Notes on a three-helix minibinder and an alphaproteobacterial oxidoreductase

Target, an oxidoreductase from Alphaproteobacteria (possibly one domain of the full protein): MPLVKGNHVVDDEFVALADEDSIPDRGGILISAARFLADPDGILARDGKVGVIWPNNRDLDDLVPCLSQLAVVGLVFPTFKDGRAYSQARILRERYAYRGELRATGQVLRDQFVFMLRAGFDTFSVKKDSDAEAFAGVAKRYSVFYQPTGDGRVPAFRRRLGFNIAGANP
Starting binder, 74 residues: QKLSEEEIKEMMSFIQSQFEYLAEMKENGENKEEVYDHFDFLLDMLDELEEYADPEEVRYLESQFEYMFNEFFQ

Structure prediction before any mutation:
């Protein structure tokens, strides 16, 4: 599957494993959340980078303690309209300061690309080579910025609403 | 770089689609913290639109946003 990073289509250095696949001794792997959580210490002890594909309907609590040891967190768009992965990405980047690769997977569509960038995704797993080239082209055109919460300017509407996003606790 | 008219329209359309999704989250009894964080994500985009878009269209989106937010939290 083509992978877009920045404005380029890149080779994926991670091997996606089905739950029944043997875990190789070395090299980068991508595994399901359930498989990872069954033995996180054992999987993290192996020689190689570890990435986890986290479902959009699972709480992030079990992932958080391992974030500093994960090279990739993949979040899932089961359909393009499902907004849960946007919220997960924002939480990982802003609340937990995850600095590894944050990968969009599932139904990753060109029309949603800029909004995925705004949420904090930095890589995009797309299904077709033609879509991957279109994604890279869109990335070149947009100077879209990840916007952190609580910067020096608080917009008037946010103040009128009394919405305290930066202070929101789990 | 300034937002183009096309980018403004795409952003407004995206926000509208997410109001539909928020309605589904409410009916499904979704996690309150995730709902709050989704509103935060959309509010950042509304804040940017306020700088570039037609004020009447922005006020309309803000009124929809406020209505949806109050339905969840008040």
């Amino acid at each position: 599957m083509p992978l877009v990073k920045g404005n380029h289509v890149v080779d994926d250095e991670f091997v996606a494993l089905a739950d029944e696949d043997s875990i190789p001794d070395r090299g980068g792997i991508l595994i399901s959340a359930a498989r990872f959580l069954a033995d996180p210490d054992g999987i993290l002890a192996r020689d190689g980078k570890v990435g986890v594909i986290w479902p959009n309907n699972r709480d992030l609590d079990d992932l958080v303690p391992c974030l500093s040891q994960l090279a990739v967190v993949g979040l899932v768009f089961p359909t393009f309209k499902d907004g849960r992965a946007y919220s997960q990405a924002r939480i990982l980047r802003e609340r937990y300061a995850y600095r590894g690769e944050l990968r969009a997977t599932g139904q990753v569509l060109r029309d949603q690309f800029v909004f995925m960038l705004r949420a904090g995704f930095d890589t995009f797993s797309v299904k077709k080579d033609s879509d991957a080239e279109a994604f890279a082209g869109v990335a070149k055109r947009y100077s879209v910025f990840y916007q952190p919460t609580g910067d020096g300017r608080v917009p008037a509407f946010r103040r009128r609403l009394g919405f305290n996003i930066a202070g929101a606790n789990p | 770089q300034k937002l183009s008219e096309e980018e403004i329209k795409e952003m407004m359309s995206f926000i509208q689609s997410q109001f539909e999704y928020l309605a589904e989250m409410k009916e499904n009894g979704e996690n309150k913290e995730e709902v709050y964080d989704h509103f935060d994500f959309l509010l950042d985009m509304l804040d940017e639109l306020e700088e570039y878009a037609d004020p009447e269209e922005v006020r309309y989106l803000e009124s929809q946003f406020e209505y949806m937010f109050n339905e969840f939290f008040q």

The site is a largely helical surface of the target that mixes two kinds of chemistry. Tyr86, Val114, Phe115, Phe157 and Leu161 offer nonpolar and aromatic surface, while Arg84, Arg90, Arg95, Arg118, Arg158 and Arg160 bring positive charge. In the starting binder, helix 1 lays Met11 and Phe14 on Phe115. Helix 2 sets Asp37, Asp40, Asp44, Asp47 and Glu48 among the arginines, and helix 3 adds Glu62 and Phe65 near Phe157. All structures here are modelled, and every verdict on binding comes from a computed estimate of the interface, not from an experiment. Each round applies its substitutions to the baseline, the best design so far.

Round 1. The baseline is the starting binder, and the substitutions are Tyr21 to Leu and Glu30 to Trp. Binder Tyr21 hydrogen-bonds to target Asp82 and packs against Asp82, Gly83 and Arg84; Glu30 forms a salt bridge with Arg84. Annotation for the pair: probably a neutral change, by prediction. Leu21 keeps only Asp82, and Trp30 finds no lasting partner. Elsewhere, binder Gln18 now hydrogen-bonds to the backbone of Gly83 and Met25 packs on Arg84, which may offset the losses. The baseline stays.

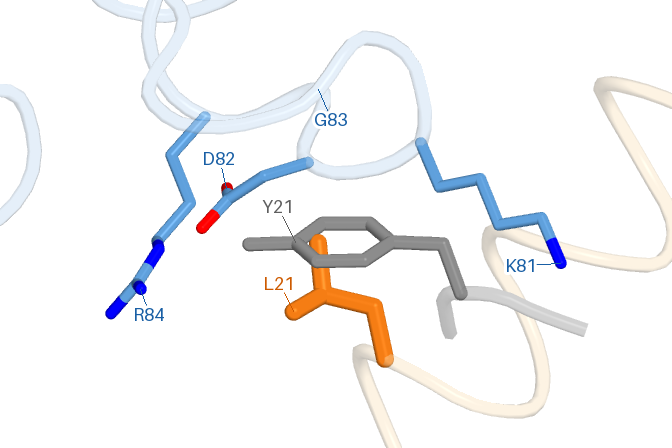
Close-up of Tyr21 to Leu, with the old side chain gray, the new one orange and target residues Lys81, Asp82, Gly83 and Arg84 blue. In every panel, a dashed line is a polar contact in that particular model; the text follows the consensus of the predictions, so the two can differ.

Round 2. Three substitutions go onto the same baseline: Gln18 to Leu, Tyr36 to Gly and Glu66 to Asp. Tyr36, on helix 2, packs on target Ile165; Gln18 lightly touches Lys81 and Gly83, and Glu66 lightly touches Leu161. Effect on target engagement: predicted to be reduced relative to the baseline. The model of this variant is too uncertain to read new contacts. Glycine has no side chain to replace tyrosine's packing, which may contribute, but the three changes are not separated. The baseline stays.

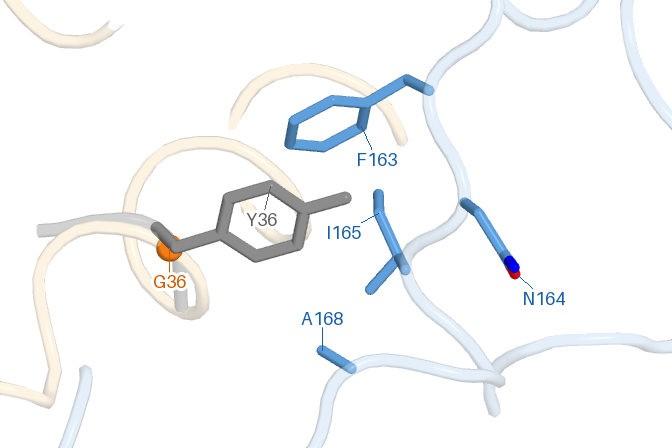
Close-up of Tyr36 to Gly, the variant laid onto the earlier design's pose, with target Phe163, Asn164, Ile165 and Ala168.

Round 3. Both substitutions are on helix 3: Glu62 to Lys and Phe69 to Tyr. Glu62 packs on target Phe157 and pairs with Arg160, whereas Phe69 only grazes Leu161. Scored against the baseline, the variant's predicted binding is judged equivalent. Lysine reverses the charge facing Arg160, so a penalty might be expected; none is predicted, and without a reliable pose the contacts cannot say why. The baseline stays.

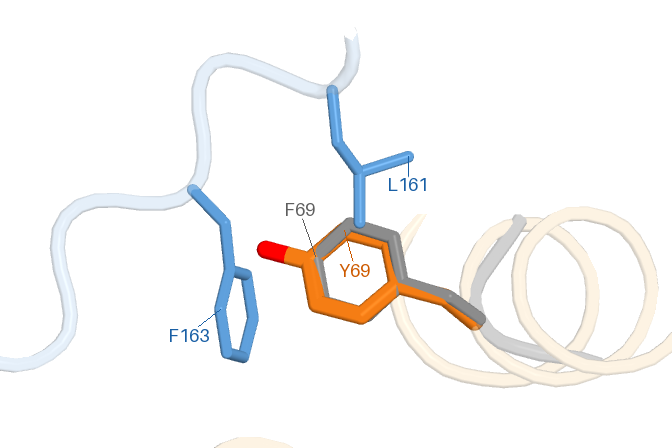
Close-up of Phe69 to Tyr, the variant laid onto the earlier design's pose, with target Leu161 and Phe163.

Round 4. On helix 2, Glu33 becomes Asp and Phe41 becomes Ala. Glu33 pairs with target Arg95, and Phe41 packs on Tyr86, Arg118 and Ala119. Bearing both substitutions, the binder is predicted to bind the target with unchanged strength. The pose shifts. Asp33 loses its steady contact and Ala41 keeps only Tyr86, while Tyr21 lets go of Gly83 and Arg84. In return, binder Leu3 and Met11 pack on Val114 and Phe14 on Phe80. These new nonpolar contacts may balance what is lost. The baseline stays.

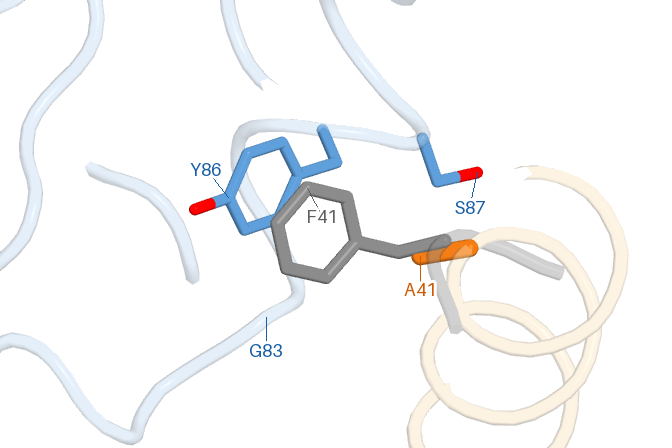
Close-up of Phe41 to Ala, the old binder laid onto the new pose, with target Gly83, Tyr86 and Ser87.

Round 5. The substitutions are Glu7 to Asp on helix 1 and Phe69 to Leu on helix 3. Glu7 has no steady contact in the baseline, and Phe69 has only its light touch on Leu161. The entry for this pair lists its predicted effect on binding as null. Asp7 gains salt bridges with target Arg110 and Arg141, and Leu69 packs on Phe163. Against that, Asp37 leaves Ile91, and His38 loses both Tyr86 and its hydrogen bond to Ser87. Gains and losses plausibly cancel. The baseline stays.

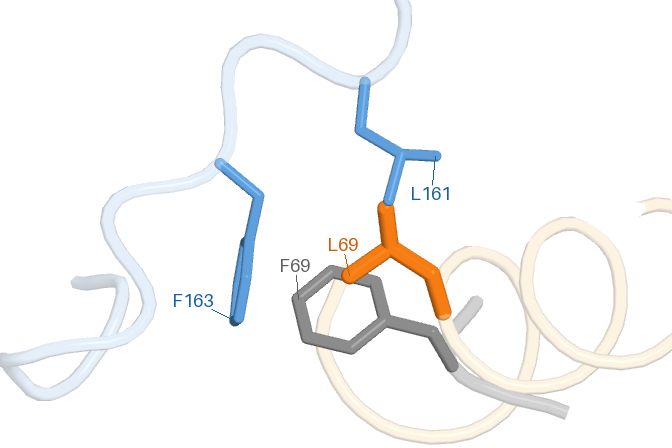
Close-up of Phe69 to Leu, with target Leu161 and Phe163.

Round 6. Two acidic residues change, Asp44 to Ser and Glu62 to Arg. Asp44 forms salt bridges with target Arg90 and Arg158; Glu62 packs on Phe157 and pairs with Arg160. Relative to the baseline, the pair is predicted to make the interaction with the target weaker. The new pose is not dependable, but both changes strip negative charge from an arginine-rich surface. Since a lysine at 62 costs nothing in round 3, Asp44 is the likelier source of the loss, though this is not isolated. The baseline stays.

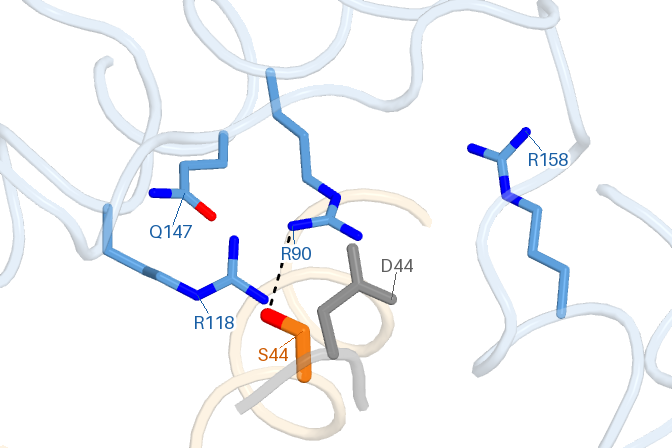
Close-up of Asp44 to Ser, with target Arg90, Arg118, Gln147 and Arg158.

Round 7. The substitutions are Phe14 to Val on helix 1 and Tyr36 to Lys on helix 2. Phe14 packs on target Tyr86 and Phe115, and Tyr36 on Ile165. Annotation for the pair: probably a much better binder, by prediction. The pose shifts. Val14 packs on Asp111 and Phe115, while Lys36 lightly touches Ile165, Ala166 and Ala168. Glu10 now packs on Asp111, Ile15 packs on Phe115, and the backbone of Asp40 hydrogen-bonds to Arg158. The smaller valine may allow this resettling, but the two changes are not separated. This design becomes the baseline.

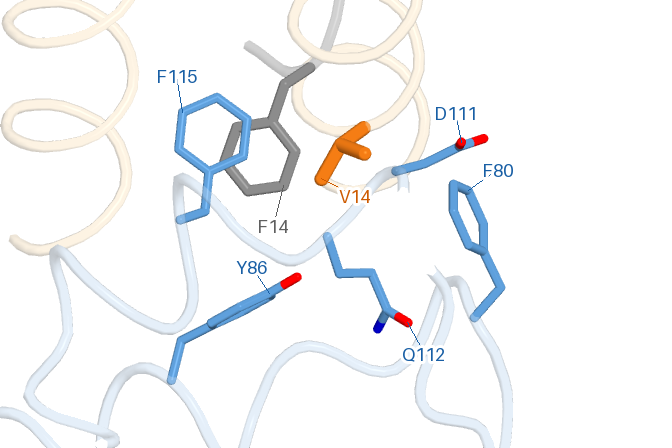
Close-up of Phe14 to Val, with target Phe80, Tyr86, Asp111, Gln112 and Phe115.

Round 8. On the new baseline, Phe41 becomes Met and Phe69 becomes Tyr. Phe41 packs on target Tyr86, Phe115 and Ala119; Phe69 now packs on Phe163, Ile165 and Ala168. Effect on target engagement: predicted to be reduced relative to the baseline. Met41 holds only Tyr86, Tyr69 holds only Ile165, and the backbone hydrogen bond from Asp40 to Arg158 disappears. Tyrosine's polar hydroxyl may suit this nonpolar patch poorly; in round 3, where the same change is neutral, Phe69 has little contact to lose. The baseline stays.

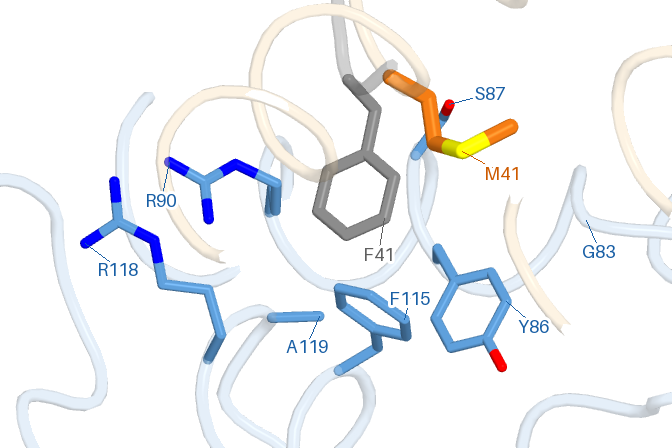
Close-up of Phe41 to Met, with target Gly83, Tyr86, Ser87, Arg90, Phe115, Arg118 and Ala119.

Round 9. Gln18 becomes Val and Phe39 becomes Ile. In the baseline, Gln18 hydrogen-bonds to the backbone of target Lys81, and Phe39 packs on Ile165. Scored against the baseline, the variant's predicted binding is judged worse. Val18 packs on Lys81 but its side chain cannot hydrogen-bond, and Ile39 has no steady contact. Tyr21 and Glu34 also lose their polar links to Arg84. Fewer polar contacts may explain the drop, though neither substitution is tested alone. The baseline stays.

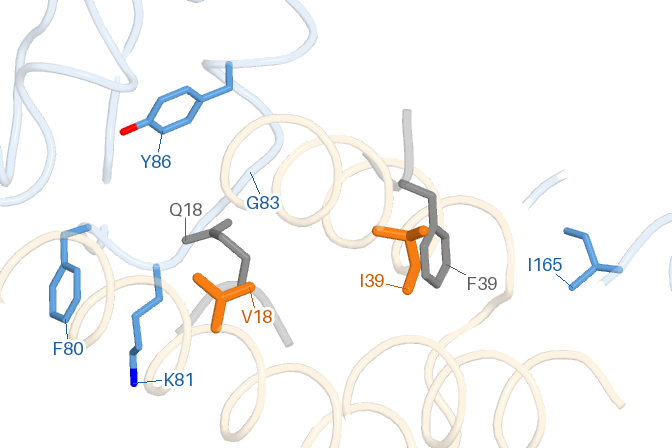
Close-up of Gln18 to Val and Phe39 to Ile, with target Phe80, Lys81, Gly83, Tyr86 and Ile165.

Round 10. Neighbors on helix 2 change: Met45 to Leu and Leu46 to Tyr. Met45 packs on target Tyr86 and Phe115, and Leu46 on Phe157. Bearing both substitutions, the binder is predicted to bind the target less strongly. Leu45 trades Tyr86 for Arg118, while Tyr46 still packs on Phe157. Tyr21 gains a hydrogen bond to Asp82, but Glu34 loses its salt bridge with Arg84, a loss that may contribute. The baseline stays.

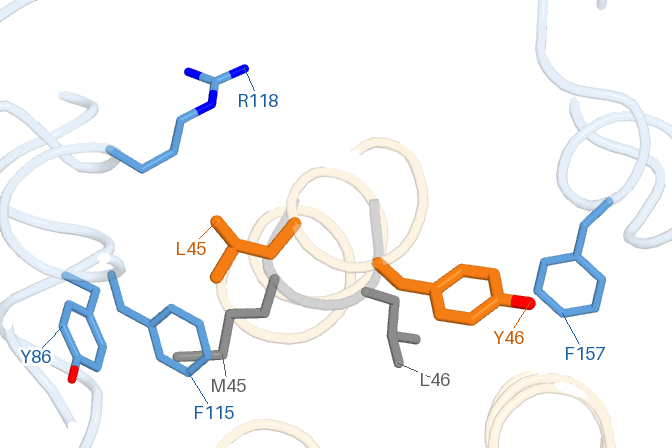
Close-up of Met45 to Leu and Leu46 to Tyr, with target Tyr86, Phe115, Arg118 and Phe157.

Round 11. Met45 becomes Tyr, and Tyr52 becomes Ser. Met45 again starts on target Tyr86 and Phe115, and Tyr52 packs on Tyr142. The entry for this pair lists its predicted effect on binding as unfavorable. Tyr45 hydrogen-bonds to the backbone of Phe115 and Ala119 and packs on Phe115 and Arg118, yet gives up Tyr86. Ser52 touches nothing steadily, perhaps because it is too small to replace tyrosine's packing. The baseline stays.

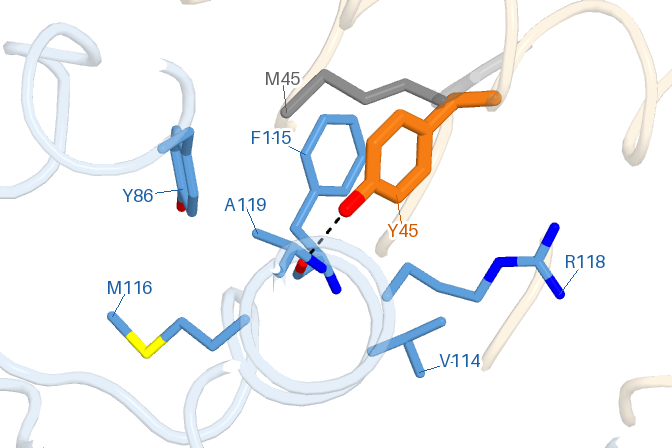
Close-up of Met45 to Tyr, with target Tyr86, Val114, Phe115, Met116, Arg118 and Ala119.

Round 12. On helix 1, Ile15 becomes Phe and Ser17 becomes Thr. Ile15 packs on target Phe115, and Ser17 on Phe80 and Lys81. Relative to the baseline, the pair is predicted to make the interaction with the target stronger. Phe15 only skims Phe115, and Thr17 keeps the contacts serine had. The visible gains are at neighbors: Gln18 hydrogen-bonds to the backbone of Phe80 and packs on Tyr86, and Tyr21 hydrogen-bonds to Asp82. The substituted residues' own contacts do not explain the result. This design becomes the baseline.

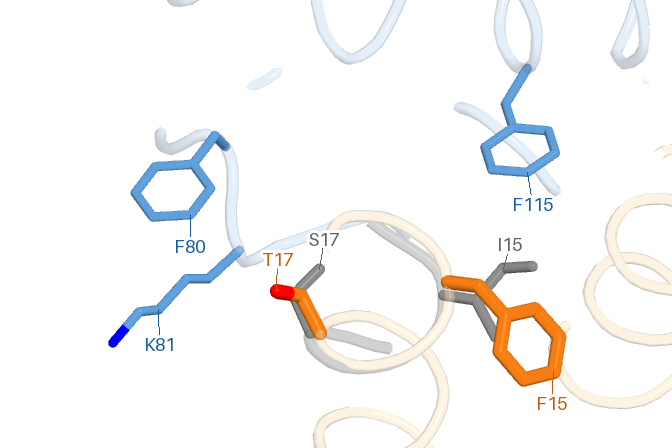
Close-up of Ser17 to Thr and Ile15 to Phe, with target Phe80, Lys81 and Phe115.

Round 13. Tyr21 becomes Leu again, now with Glu51 to Gln. Tyr21 hydrogen-bonds to target Asp82 and Arg84 and packs on both; Glu51 has no steady contact. Annotation for the pair: probably a better binder, by prediction. Leu21 packs on Asp82, Gly83 and Arg84, and Gln51 still touches nothing steadily. Leu3 reaches Tyr146 and Glu48 reaches Val114. With two hydrogen bonds gone, the contacts explain the gain only in part. This design becomes the baseline.

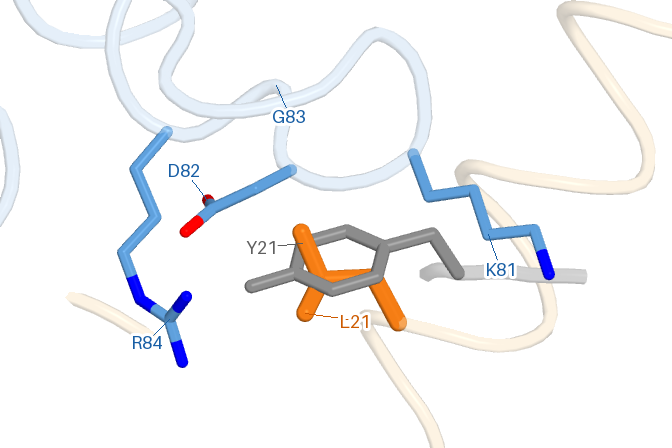
Close-up of Tyr21 to Leu, with target Lys81, Asp82, Gly83 and Arg84.

Round 14. Lys2 becomes Gln and Asp47 becomes Glu. Lys2, before helix 1, packs on target Phe145, and Asp47 pairs with Arg118. Effect on target engagement: predicted to be comparable to the baseline. Gln2 loses its contact, while Glu47 keeps the salt bridge and adds packing on Pro155. Glutamate carries the same charge as aspartate, which fits the small effect. The baseline stays.

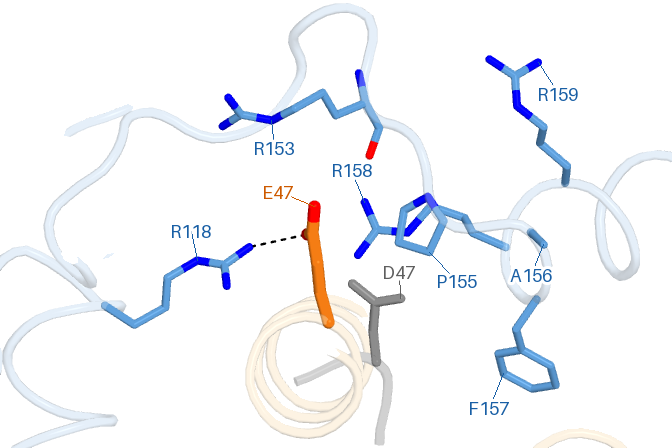
Close-up of Asp47 to Glu, with target Arg118, Arg153, Pro155, Ala156, Phe157, Arg158 and Arg159.

Round 15. Three substitutions come together: Lys2 to Pro, Phe41 to Met and Glu48 to Ile. Lys2 packs on target Phe145; Phe41 on Tyr86, Arg90, Phe115 and Ala119. Glu48 packs on Val114, Phe115 and Arg118, with a salt bridge to Arg118 and a hydrogen bond to Tyr142. Scored against the baseline, the variant's predicted binding is judged better. Pro2 keeps Phe145 and adds a backbone hydrogen bond to Arg141. Met41 packs on Tyr86, Ser87, Arg90 and Ala119, and Ile48 on Val114 and Arg118. Nonpolar isoleucine may suit Val114 well enough to offset the lost polar contacts, but no single change can be credited. This design becomes the baseline.

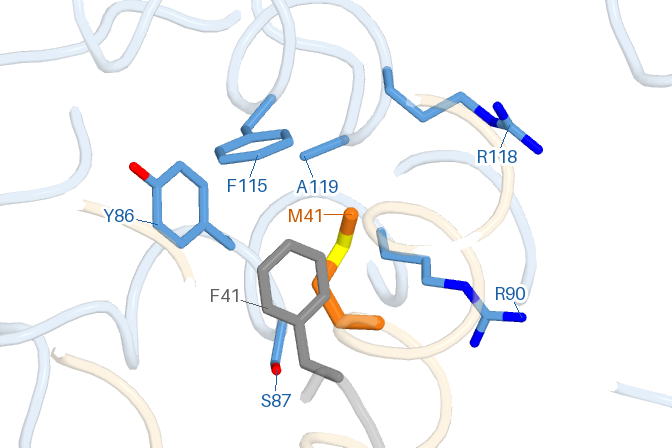
Close-up of Phe41 to Met, with target Tyr86, Ser87, Arg90, Phe115, Arg118 and Ala119.

Round 16. Glu10 becomes Gly and Asp40 becomes Glu. Glu10 pairs with target Arg110 and packs on Asp111, despite the like charge there; Asp40 lightly touches Arg90 and Arg158. Bearing both substitutions, the binder is predicted to bind the target with unchanged strength. Gly10 barely meets Asp111, while Glu40 forms a salt bridge with Arg90 and packs on Ile165. One salt bridge may replace the other. The baseline stays.

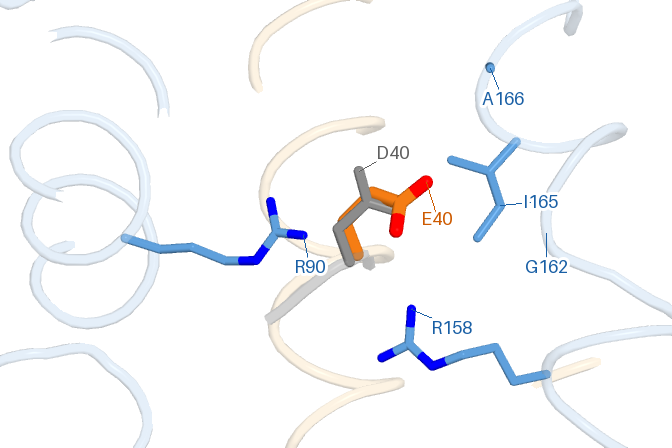
Close-up of Asp40 to Glu, with target Arg90, Arg158, Gly162, Ile165 and Ala166.

The best design overall is therefore the one from round 15, predicted to bind far more strongly than the starting binder.
Final binder: QPLSEEEIKEMMSVFQTQFELLAEMKENGENKEEVKDHFDMLLDMLDILEQYADPEEVRYLESQFEYMFNEFFQ

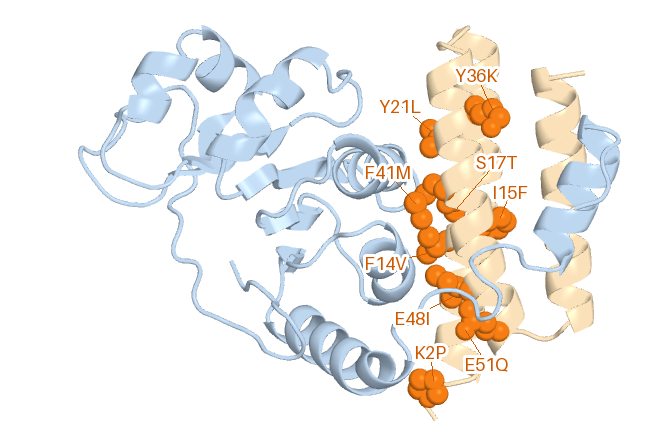
The whole final complex, target pale blue and binder pale orange, with the side chains that differ from the start shown as orange spheres.

What does this target want from a binder? The predictions favor acidic side chains on helix 2 facing the arginines: Asp37 toward Arg95, Asp44 toward Arg90, Arg118 and Arg158, and Asp47 toward Arg158. Asp44 is best left alone, although its one replacement comes with a second change. Glu62 pairs with Arg160, but the evidence there is mixed, since lysine is neutral and arginine appears only in a weaker pair.

Around Tyr86, Val114 and Phe115, they favor nonpolar side chains at 11, 14, 41, 45 and 48. Met45 deserves caution: leucine and tyrosine both lose Tyr86 and both sit in weaker designs, each with a partner change. Position 41 depends on context, with methionine in one weaker and one stronger design. At 18, glutamine can hydrogen-bond to the target's backbone near Lys81 and Gly83, and both nonpolar replacements accompany losses. Leucine at 21 is neutral once and favorable once.

At the edge near Ile165, glycine at 36 is in a weaker design and lysine in a much stronger one. Tyrosine at 69 is neutral or worse, so a nonpolar residue looks safer there. Above all, the predictions advise against removing negative charge that faces the arginines, or trading away contact with Tyr86, without something to replace it.